The chemical problem at this site on CheW, a chemotaxis protein from Desulfotomaculum sp., was how to fit a mixed surface. Its strands and short helical stretch set isoleucines and valines among acidic side chains and backbone groups able to form hydrogen bonds, so a nanobody had to cover greasy patches while accommodating their polar neighbours.

Target sequence: MGQKQAVIFELDKVLYGIDIIEVQEIIRMVEITPVAESEFSTEGIVNLRGQVIPVMNLCRRLNLTTKDPDKDSRIIVTEHNGIKTGLVVDRVLEVGTYDEACTAPPGEIGFESRYLREIVKKQNNLWLILSLQELHQ

Starting nanobody: QVQLVESGGGLVQAGGSLRLSCAASGSNFSDNKYGWYRQAPGKQRELVAAILFGDSTVYADSVKGRFTLSRDNAKNTVYLQMNSLKPEDTAVYYCNVLWYDGYWGQGTQVTVSS

Co-folded model of the target and the binder:
């Protein structure tokens, strides 16, 4: 009975998820300090209660349509292998529970991306679950 | 190991409100992330609300806008305010630390009559 929970968010009108155990907090957009000579997907850094955290734009990382942040935009602060990263997303929708038995590999339904860990099939929706390990390469 | 005790359940008519409490003991309360889960008869337990670091919150779609999760660090307690209750909210409600150590309390029964 392998249940998982994920934070569900939107990138370019598509639903993605990150395992909730990897999510530290979800904050409103704050001023991001640009970093010189950063990679294309890097927004810069933020100071979160004295901790400097690098911030990535997920739409750019995944080669999706990018928009300027608005009132719905959020930074999801994640932790993977002791490393904290902020992820700019278009909006955060919900927390969802799903059964591992109701998942599929990305390739089975025509989604091939190194950044996807699994696809959750919901009655009327798909949730594209991201691999933080792949995002940080 | 954190011990968590749920309370505040009961019988309420549709449209009513209840406030559940989750009292924690034996730990650094403010250093943990907490979730409220529910299990209806014949269904799997599901996470309905989570409070993360910095008191950020996220909700299941089925309760969004009706339930509010908060915490009181002075009382080592997490609260779930449930408004506009519906019969489909009927379940045993549990609280737990989000990183799952496999321990579940007795929960608190919420019954919403139509």
């Amino acid at each position: 009975m392998g249940q998982k929970q994920a934070v569900i968010f939107e990138l370019d009108k598509v639903l993605y998820g990150i395992d909730i155990i990897e999510v530290q907090e979800i904050i409103r957009m704050v001023e991001i300090t640009p970093v010189a000579e950063s990679e294309f997907s890097t927004e810069g850094i933020v100071n979160l209660r004295g901790q400097v955290i690098p911030v990535m734009n997920l739409c750019r990382r995944l080669n999706l349509t990018t928009k300027d942040p608005d009132k719905d935009s959020r930074i999801i602060v994640t932790e993977h292998n002791g490393i904290k990263t902020g992820l700019v997303v278009d909006r955060v929708l919900e927390v969802g529970t799903y059964d591992e038995a109701c998942t599929a590999p990305p390739g089975e339904i025509g989604f091939e991306s190194r950044y996807l860990r699994e696809i959750v099939k919901k009655q009327n929706n798909l949730w594209l679950i991201l691999s933080l390990q792949e995002l940080h390469q | 190991q954190v011990q968590l005790v749920e309370s505040g359940g009961g019988l309420v008519q549709a449209g009513g409100s209840l406030r559940l409490s989750c009292a924690a003991s034996g730990s650094n309360f403010s250093d943990n992330k907490y979730g409220w889960y529910r299990q209806a008869p014949g269904k799997q337990r599901e996470l309905v609300a989570a409070i993360l670091f910095g008191d950020s919150t996220v909700y299941a779609d089925s309760v969004k806008g009706r339930f509010t999760l908060s915490r009181d660090n002075a009382k080592n307690t997490v609260y779930l305010q449930m408004n506009s209750l519906k019969p489909e909210d009927t379940a045993v409600y549990y609280c737990n630390v989000l990183w799952y150590d496999g321990y579940w309390g007795q929960g608190t029964q919420v019954t919403v009559s139509s």

All structures and binding effects described here came from computation, and none was measured. Numbering runs sequentially along each chain, with no antibody scheme applied.

In the starting model, CDR2 and nearby framework residues lay along the target's Gln24 to Ile26 and Leu93 to Thr97, while CDR1 reached its Val23 and CDR3 its Ile20. Each round made one replacement in the parent sequence, meaning the best design up to that point.

## Round 1: position 52

The leucine 52 to alanine variant was predicted to bind far worse than the parent sequence. In CDR2, Leu52 had rested against the target's Glu25 and Ile26, whereas the variant could not be placed reliably. Alanine keeps only a methyl group, which probably fell short of that surface.

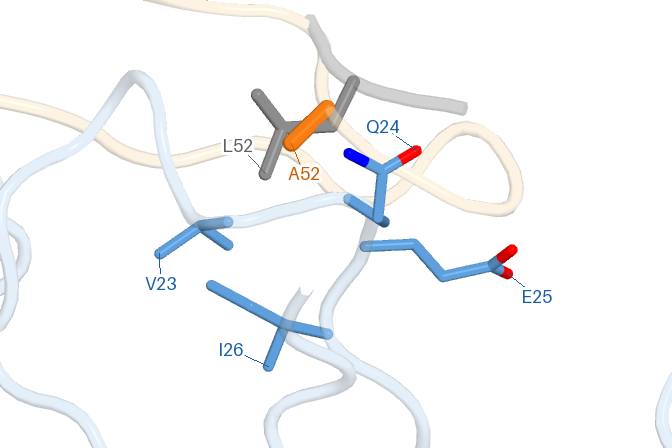
Leucine 52 to alanine, overlaid on the parent pose near target Glu25 and Ile26, with the old side chain gray, the new one orange and target residues blue. Each close-up shows one of several predicted models, with close polar atoms joined by dashes; some don't hold up in repeat predictions, and the text doesn't count them.

## Round 2: position 54

If tested, glycine 54 to threonine should come out far behind the parent sequence. This CDR2 glycine had only grazed the target's Glu25 and Arg49, and with threonine no convincing complex emerged. Such light contacts did not explain the loss, though a side chain that branches right beside the backbone may have strained the loop.

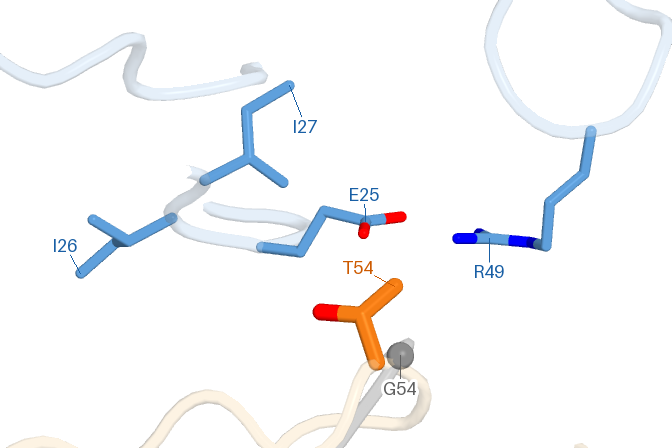
Glycine 54 to threonine, overlaid on the parent pose near target Glu25 and Arg49.

## Round 3: position 56

For serine 56 to asparagine, the model expected binding to fall steeply. Ser56, in CDR2, had nestled against the target's Ile26 and hydrogen bonded to its backbone, but the variant's pose was uncertain. Asparagine can form hydrogen bonds too, yet its longer amide probably could not reproduce the geometry of a small hydroxyl.

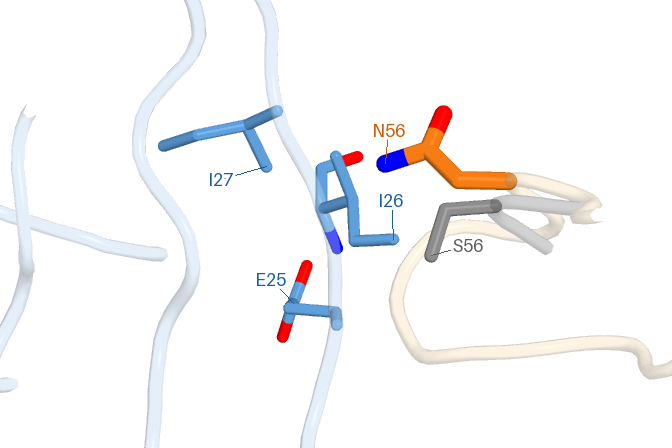
Serine 56 to asparagine, overlaid on the parent pose beside target Glu25, Ile26 and Ile27.

## Round 4: position 98

In the prediction, the leucine 98 to tyrosine variant underperformed the parent sequence by a wide margin. Leu98, in CDR3, had made a hydrophobic contact with the target's Ile20, and tyrosine left no dependable binding arrangement. A long, rigid ring may have fitted poorly where a compact aliphatic group had sat.

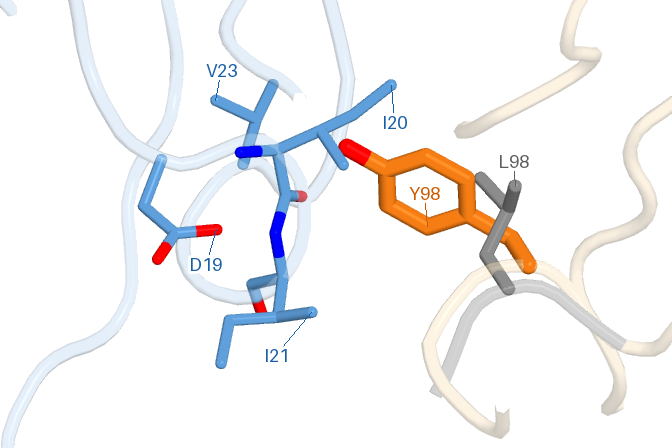
Leucine 98 to tyrosine, overlaid on the parent pose near target Asp19, Ile20, Ile21 and Val23.

## Round 5: position 56

Serine 56 to glycine would be expected to finish well behind the parent sequence in a binding test. It removed the side chain that had met the target's Ile26, and the model again failed to settle on a complex. With both a larger and a smaller residue faring badly, serine's particular reach to that backbone seemed to matter.

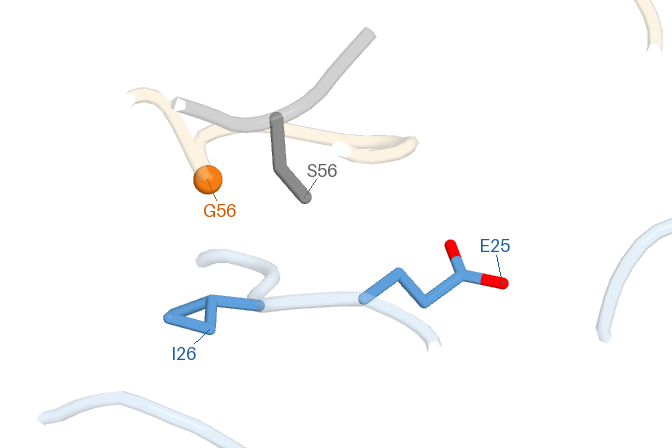
Serine 56 to glycine, shown with target Glu25 and Ile26.

## Round 6: position 98

With leucine 98 to glutamine, computed binding dropped sharply, and no trustworthy pose remained. Glutamine is roughly as large as leucine, but its polar amide would make a poor partner for the hydrocarbon side chain of the target's Ile20. Filling the space was apparently not enough.

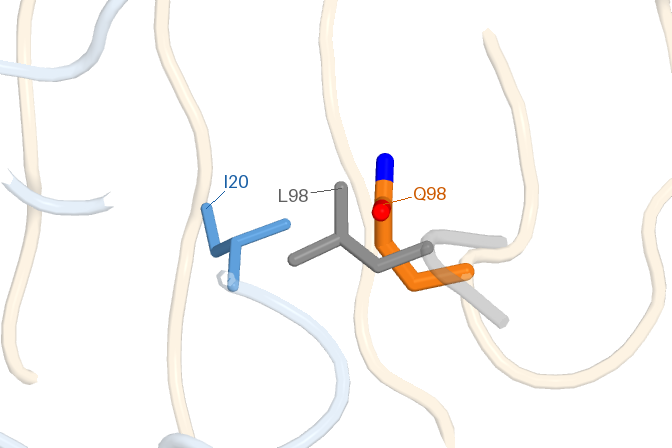
Leucine 98 to glutamine, overlaid on the parent pose beside target Ile20.

## Round 7: position 98

The leucine 98 to valine variant's predicted binding was much poorer than that of the parent sequence. Its position on the target was also unresolved. Valine kept the hydrophobic character but is shorter and branches earlier, so it may have missed the target's Ile20. Together, the replacements here suggested a need for both leucine's shape and its greasiness.

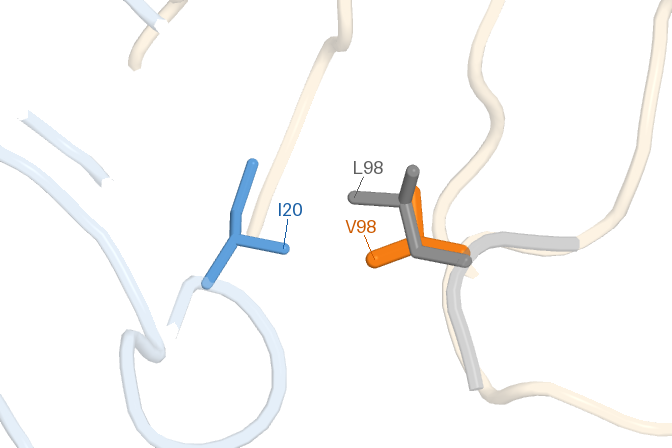
Leucine 98 to valine, overlaid on the parent pose next to target Ile20.

## Round 8: position 100

Put to a test, tyrosine 100 to serine should come out about level with the parent sequence. Neither side chain at this CDR3 position kept a consistent contact with the target, which probably explained why losing the ring mattered little in this background. Tyrosine was retained.

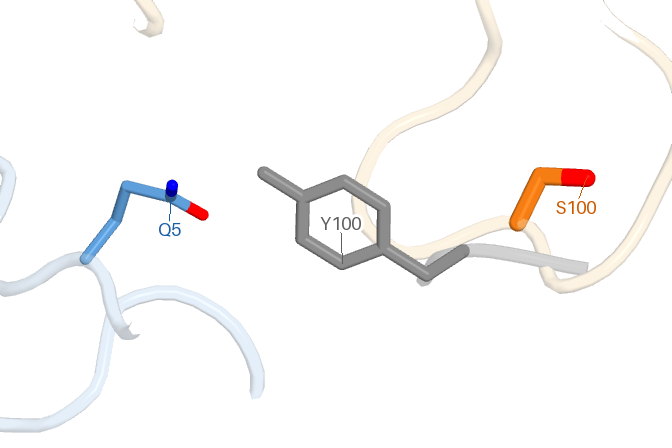
Tyrosine 100 to serine, shown with target Gln5.

## Round 9: position 33

For lysine 33 to arginine, the model expected binding to rise. In CDR1, Lys33 had hydrogen bonded to the backbone of the target's Val23. Arg33 kept that bond, added others to the backbone of Ile20 and Ile21, and lay against Ile21. Its broad guanidinium group can donate to several carbonyl oxygens at once, a likely reason for the gain.

Elsewhere, the binder's framework Gln44 picked up a hydrogen bond to the target's Asp99. The Arg33 variant became the parent sequence.

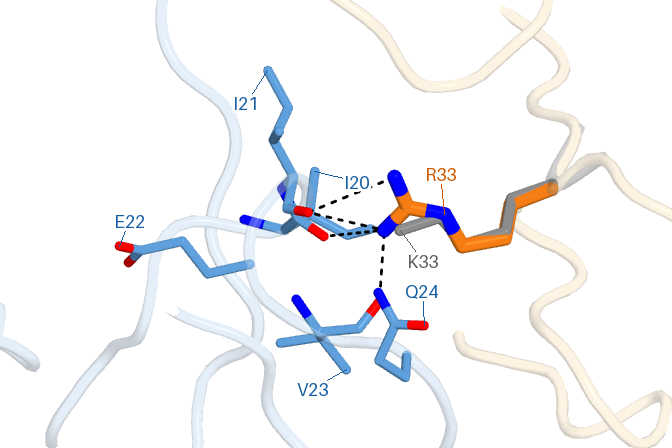
Lysine 33 to arginine, shown with target Ile20 through Gln24.

## Round 10: position 53

The phenylalanine 53 to histidine variant was computed to underperform the new parent sequence. Both CDR2 residues lay against the target's Gln24 and Glu25 and formed a backbone-to-backbone hydrogen bond with Gln24. Histidine even added another bond to Gln24, so the contacts alone did not account for the decline. Perhaps that bond failed to repay the cost of stripping water from a more polar ring.

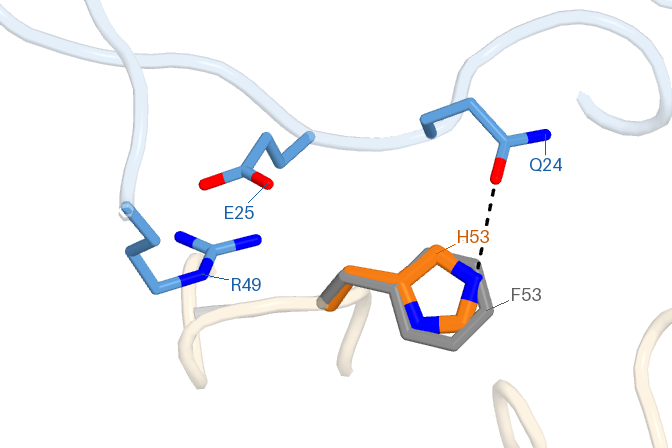
Phenylalanine 53 to histidine, shown with target Gln24, Glu25 and Arg49.

## Round 11: position 100

If tyrosine 100 to arginine were tested, it should trail the parent sequence. In the Arg33 background, the binder's Tyr100 had come to rest on the target's Ile21, while Arg100 found no lasting contact. The ring now seemed to have a job, which would explain why replacing it carried a cost absent in round 8.

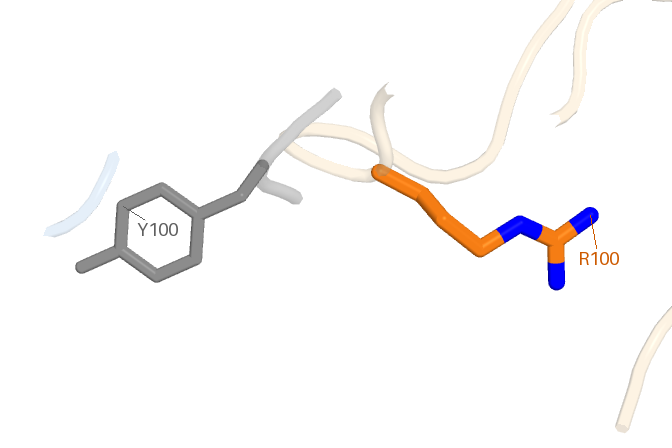
Tyrosine 100 to arginine, with the old binder overlaid on the new pose and no target residue close enough to draw.

## Round 12: position 100

For tyrosine 100 to isoleucine, the model expected weaker binding. Ile100 did not maintain tyrosine's contact with the target's Ile21, and the binder's Arg33 stopped leaning on that residue too. Hydrophobicity alone appeared insufficient, and the ring's reach may have helped hold this corner together.

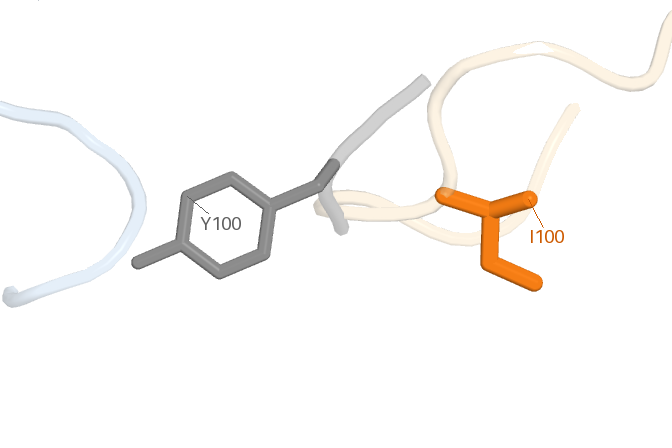
Tyrosine 100 to isoleucine, with the old binder overlaid on the new pose and no target residue near enough to show.

## Round 13: position 58

Modelled binding of the valine 58 to phenylalanine variant fell far short of the parent sequence. Val58, in CDR2, had sat against the target's Glu94 and Val95, but phenylalanine yielded no credible complex. The neighbouring binder residue, Tyr59, had been bonded backbone to backbone with target Val95, so a bulky ring may have pried apart closely paired chains.

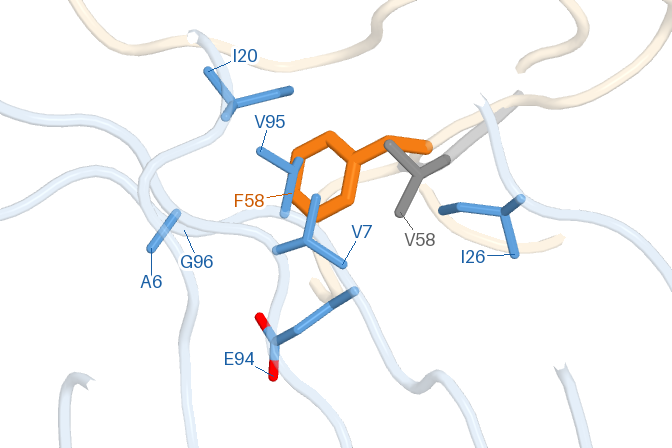
Valine 58 to phenylalanine, overlaid on the parent pose near target Ile20, Ile26, Glu94 and Val95.

## Round 14: position 33

In a test, arginine 33 to tyrosine should land far behind the parent sequence. Arginine's bonds to the backbone of the target's Ile20, Ile21 and Val23 gave way to a complex the model could not define. A rigid phenol with one hydroxyl probably could not stand in for the flexible, positively charged donor that lysine and arginine each supplied.

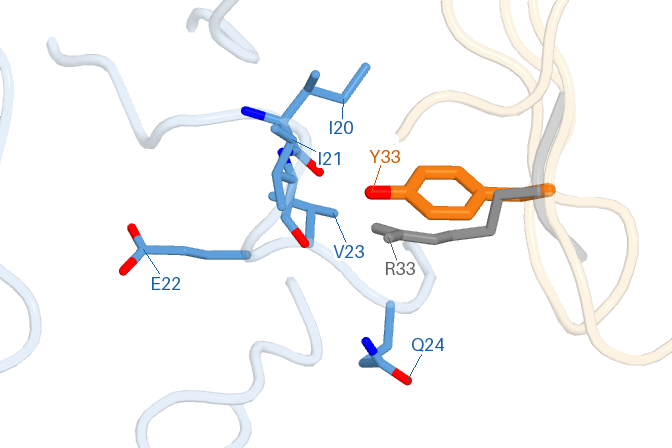
Arginine 33 to tyrosine, overlaid on the parent pose beside target Ile20 through Gln24.

## Round 15: position 54

With glycine 54 to tyrosine, binding was predicted to hold about steady. Tyr54 settled against the target's Glu25 and Arg49, which glycine had merely brushed, and the binder's Ser56 gained contact with Glu25. The added contact brought no clear benefit, so glycine stayed. Since this large residue was tolerated, threonine's earlier trouble more likely came from its branching than its size.

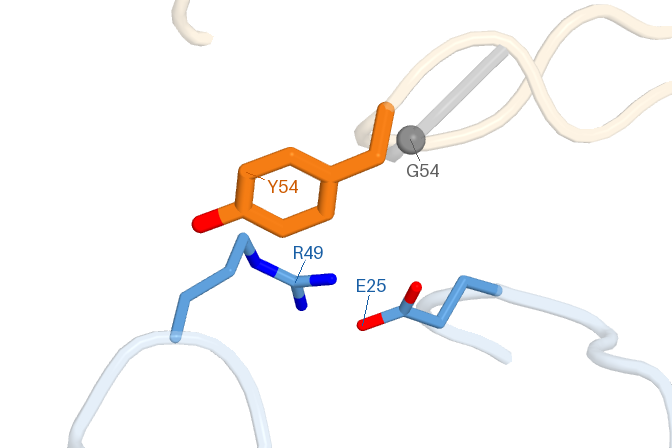
Glycine 54 to tyrosine, shown with target Glu25 and Arg49.

## Round 16: position 99

The tryptophan 99 to asparagine variant was predicted to outperform the parent sequence, and the replacement was kept. In CDR3, Trp99 had pressed against the target's Ile21, which Asn99 only skimmed, so direct contact did not explain the gain. In the resulting model, however, the binder's Tyr100 lay against the target's Lys4, Asp19 and Ile21 and hydrogen bonded to Asp19. Removing the bulky indole may have let this neighbour seat more fully.

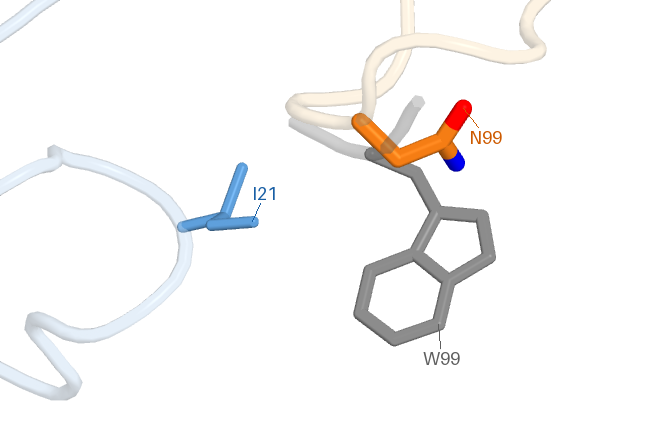
Tryptophan 99 to asparagine, shown with target Ile21.

## The resulting design

The best design overall carried lysine 33 to arginine and tryptophan 99 to asparagine. It had a confidently modelled interface and was predicted to bind far better than the starting nanobody.

Final nanobody: QVQLVESGGGLVQAGGSLRLSCAASGSNFSDNRYGWYRQAPGKQRELVAAILFGDSTVYADSVKGRFTLSRDNAKNTVYLQMNSLKPEDTAVYYCNVLNYDGYWGQGTQVTVSS

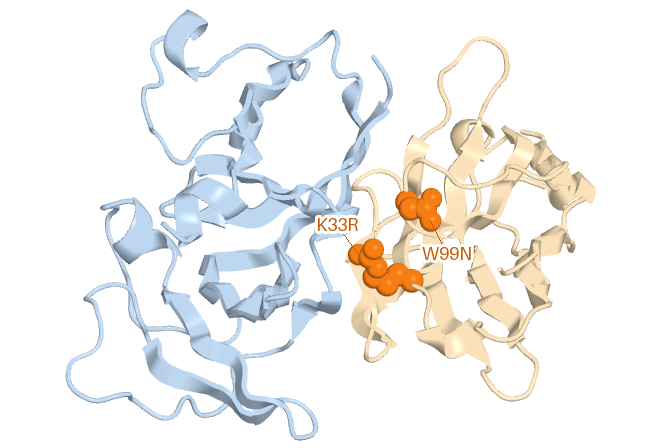
The whole final complex, with the target pale blue, the binder pale orange and side chains that differ from the start as orange spheres.

## What this target wants

The predictions favored a binder that hydrogen bonded to the target's backbone and covered its isoleucines with closely fitting side chains. Arginine at binder position 33 suited the backbone of target Ile20, Ile21 and Val23, and a small hydroxyl at 56 suited that of Ile26. The preferred hydrophobic residues were leucine at 52 against target Glu25 and Ile26, phenylalanine at 53 over Gln24 and Glu25, compact valine at 58 against Glu94 and Val95, and leucine at 98 against Ile20.

With Arg33 present, the models preferred tyrosine at binder position 100 and asparagine over tryptophan at 99. The binder's Arg45, Leu47, Tyr59, Asp61 and Lys64 also made hydrogen bonds involving backbone groups, although none was varied.

The predictions argued against shrinking binder position 52, swapping serine 56 or leucine 98 even for similar residues, and placing rings at 33 or 58, histidine at 53 or threonine at 54. Extra contacts alone were a poor guide to computed binding, which depended more on how each side chain fitted its surroundings.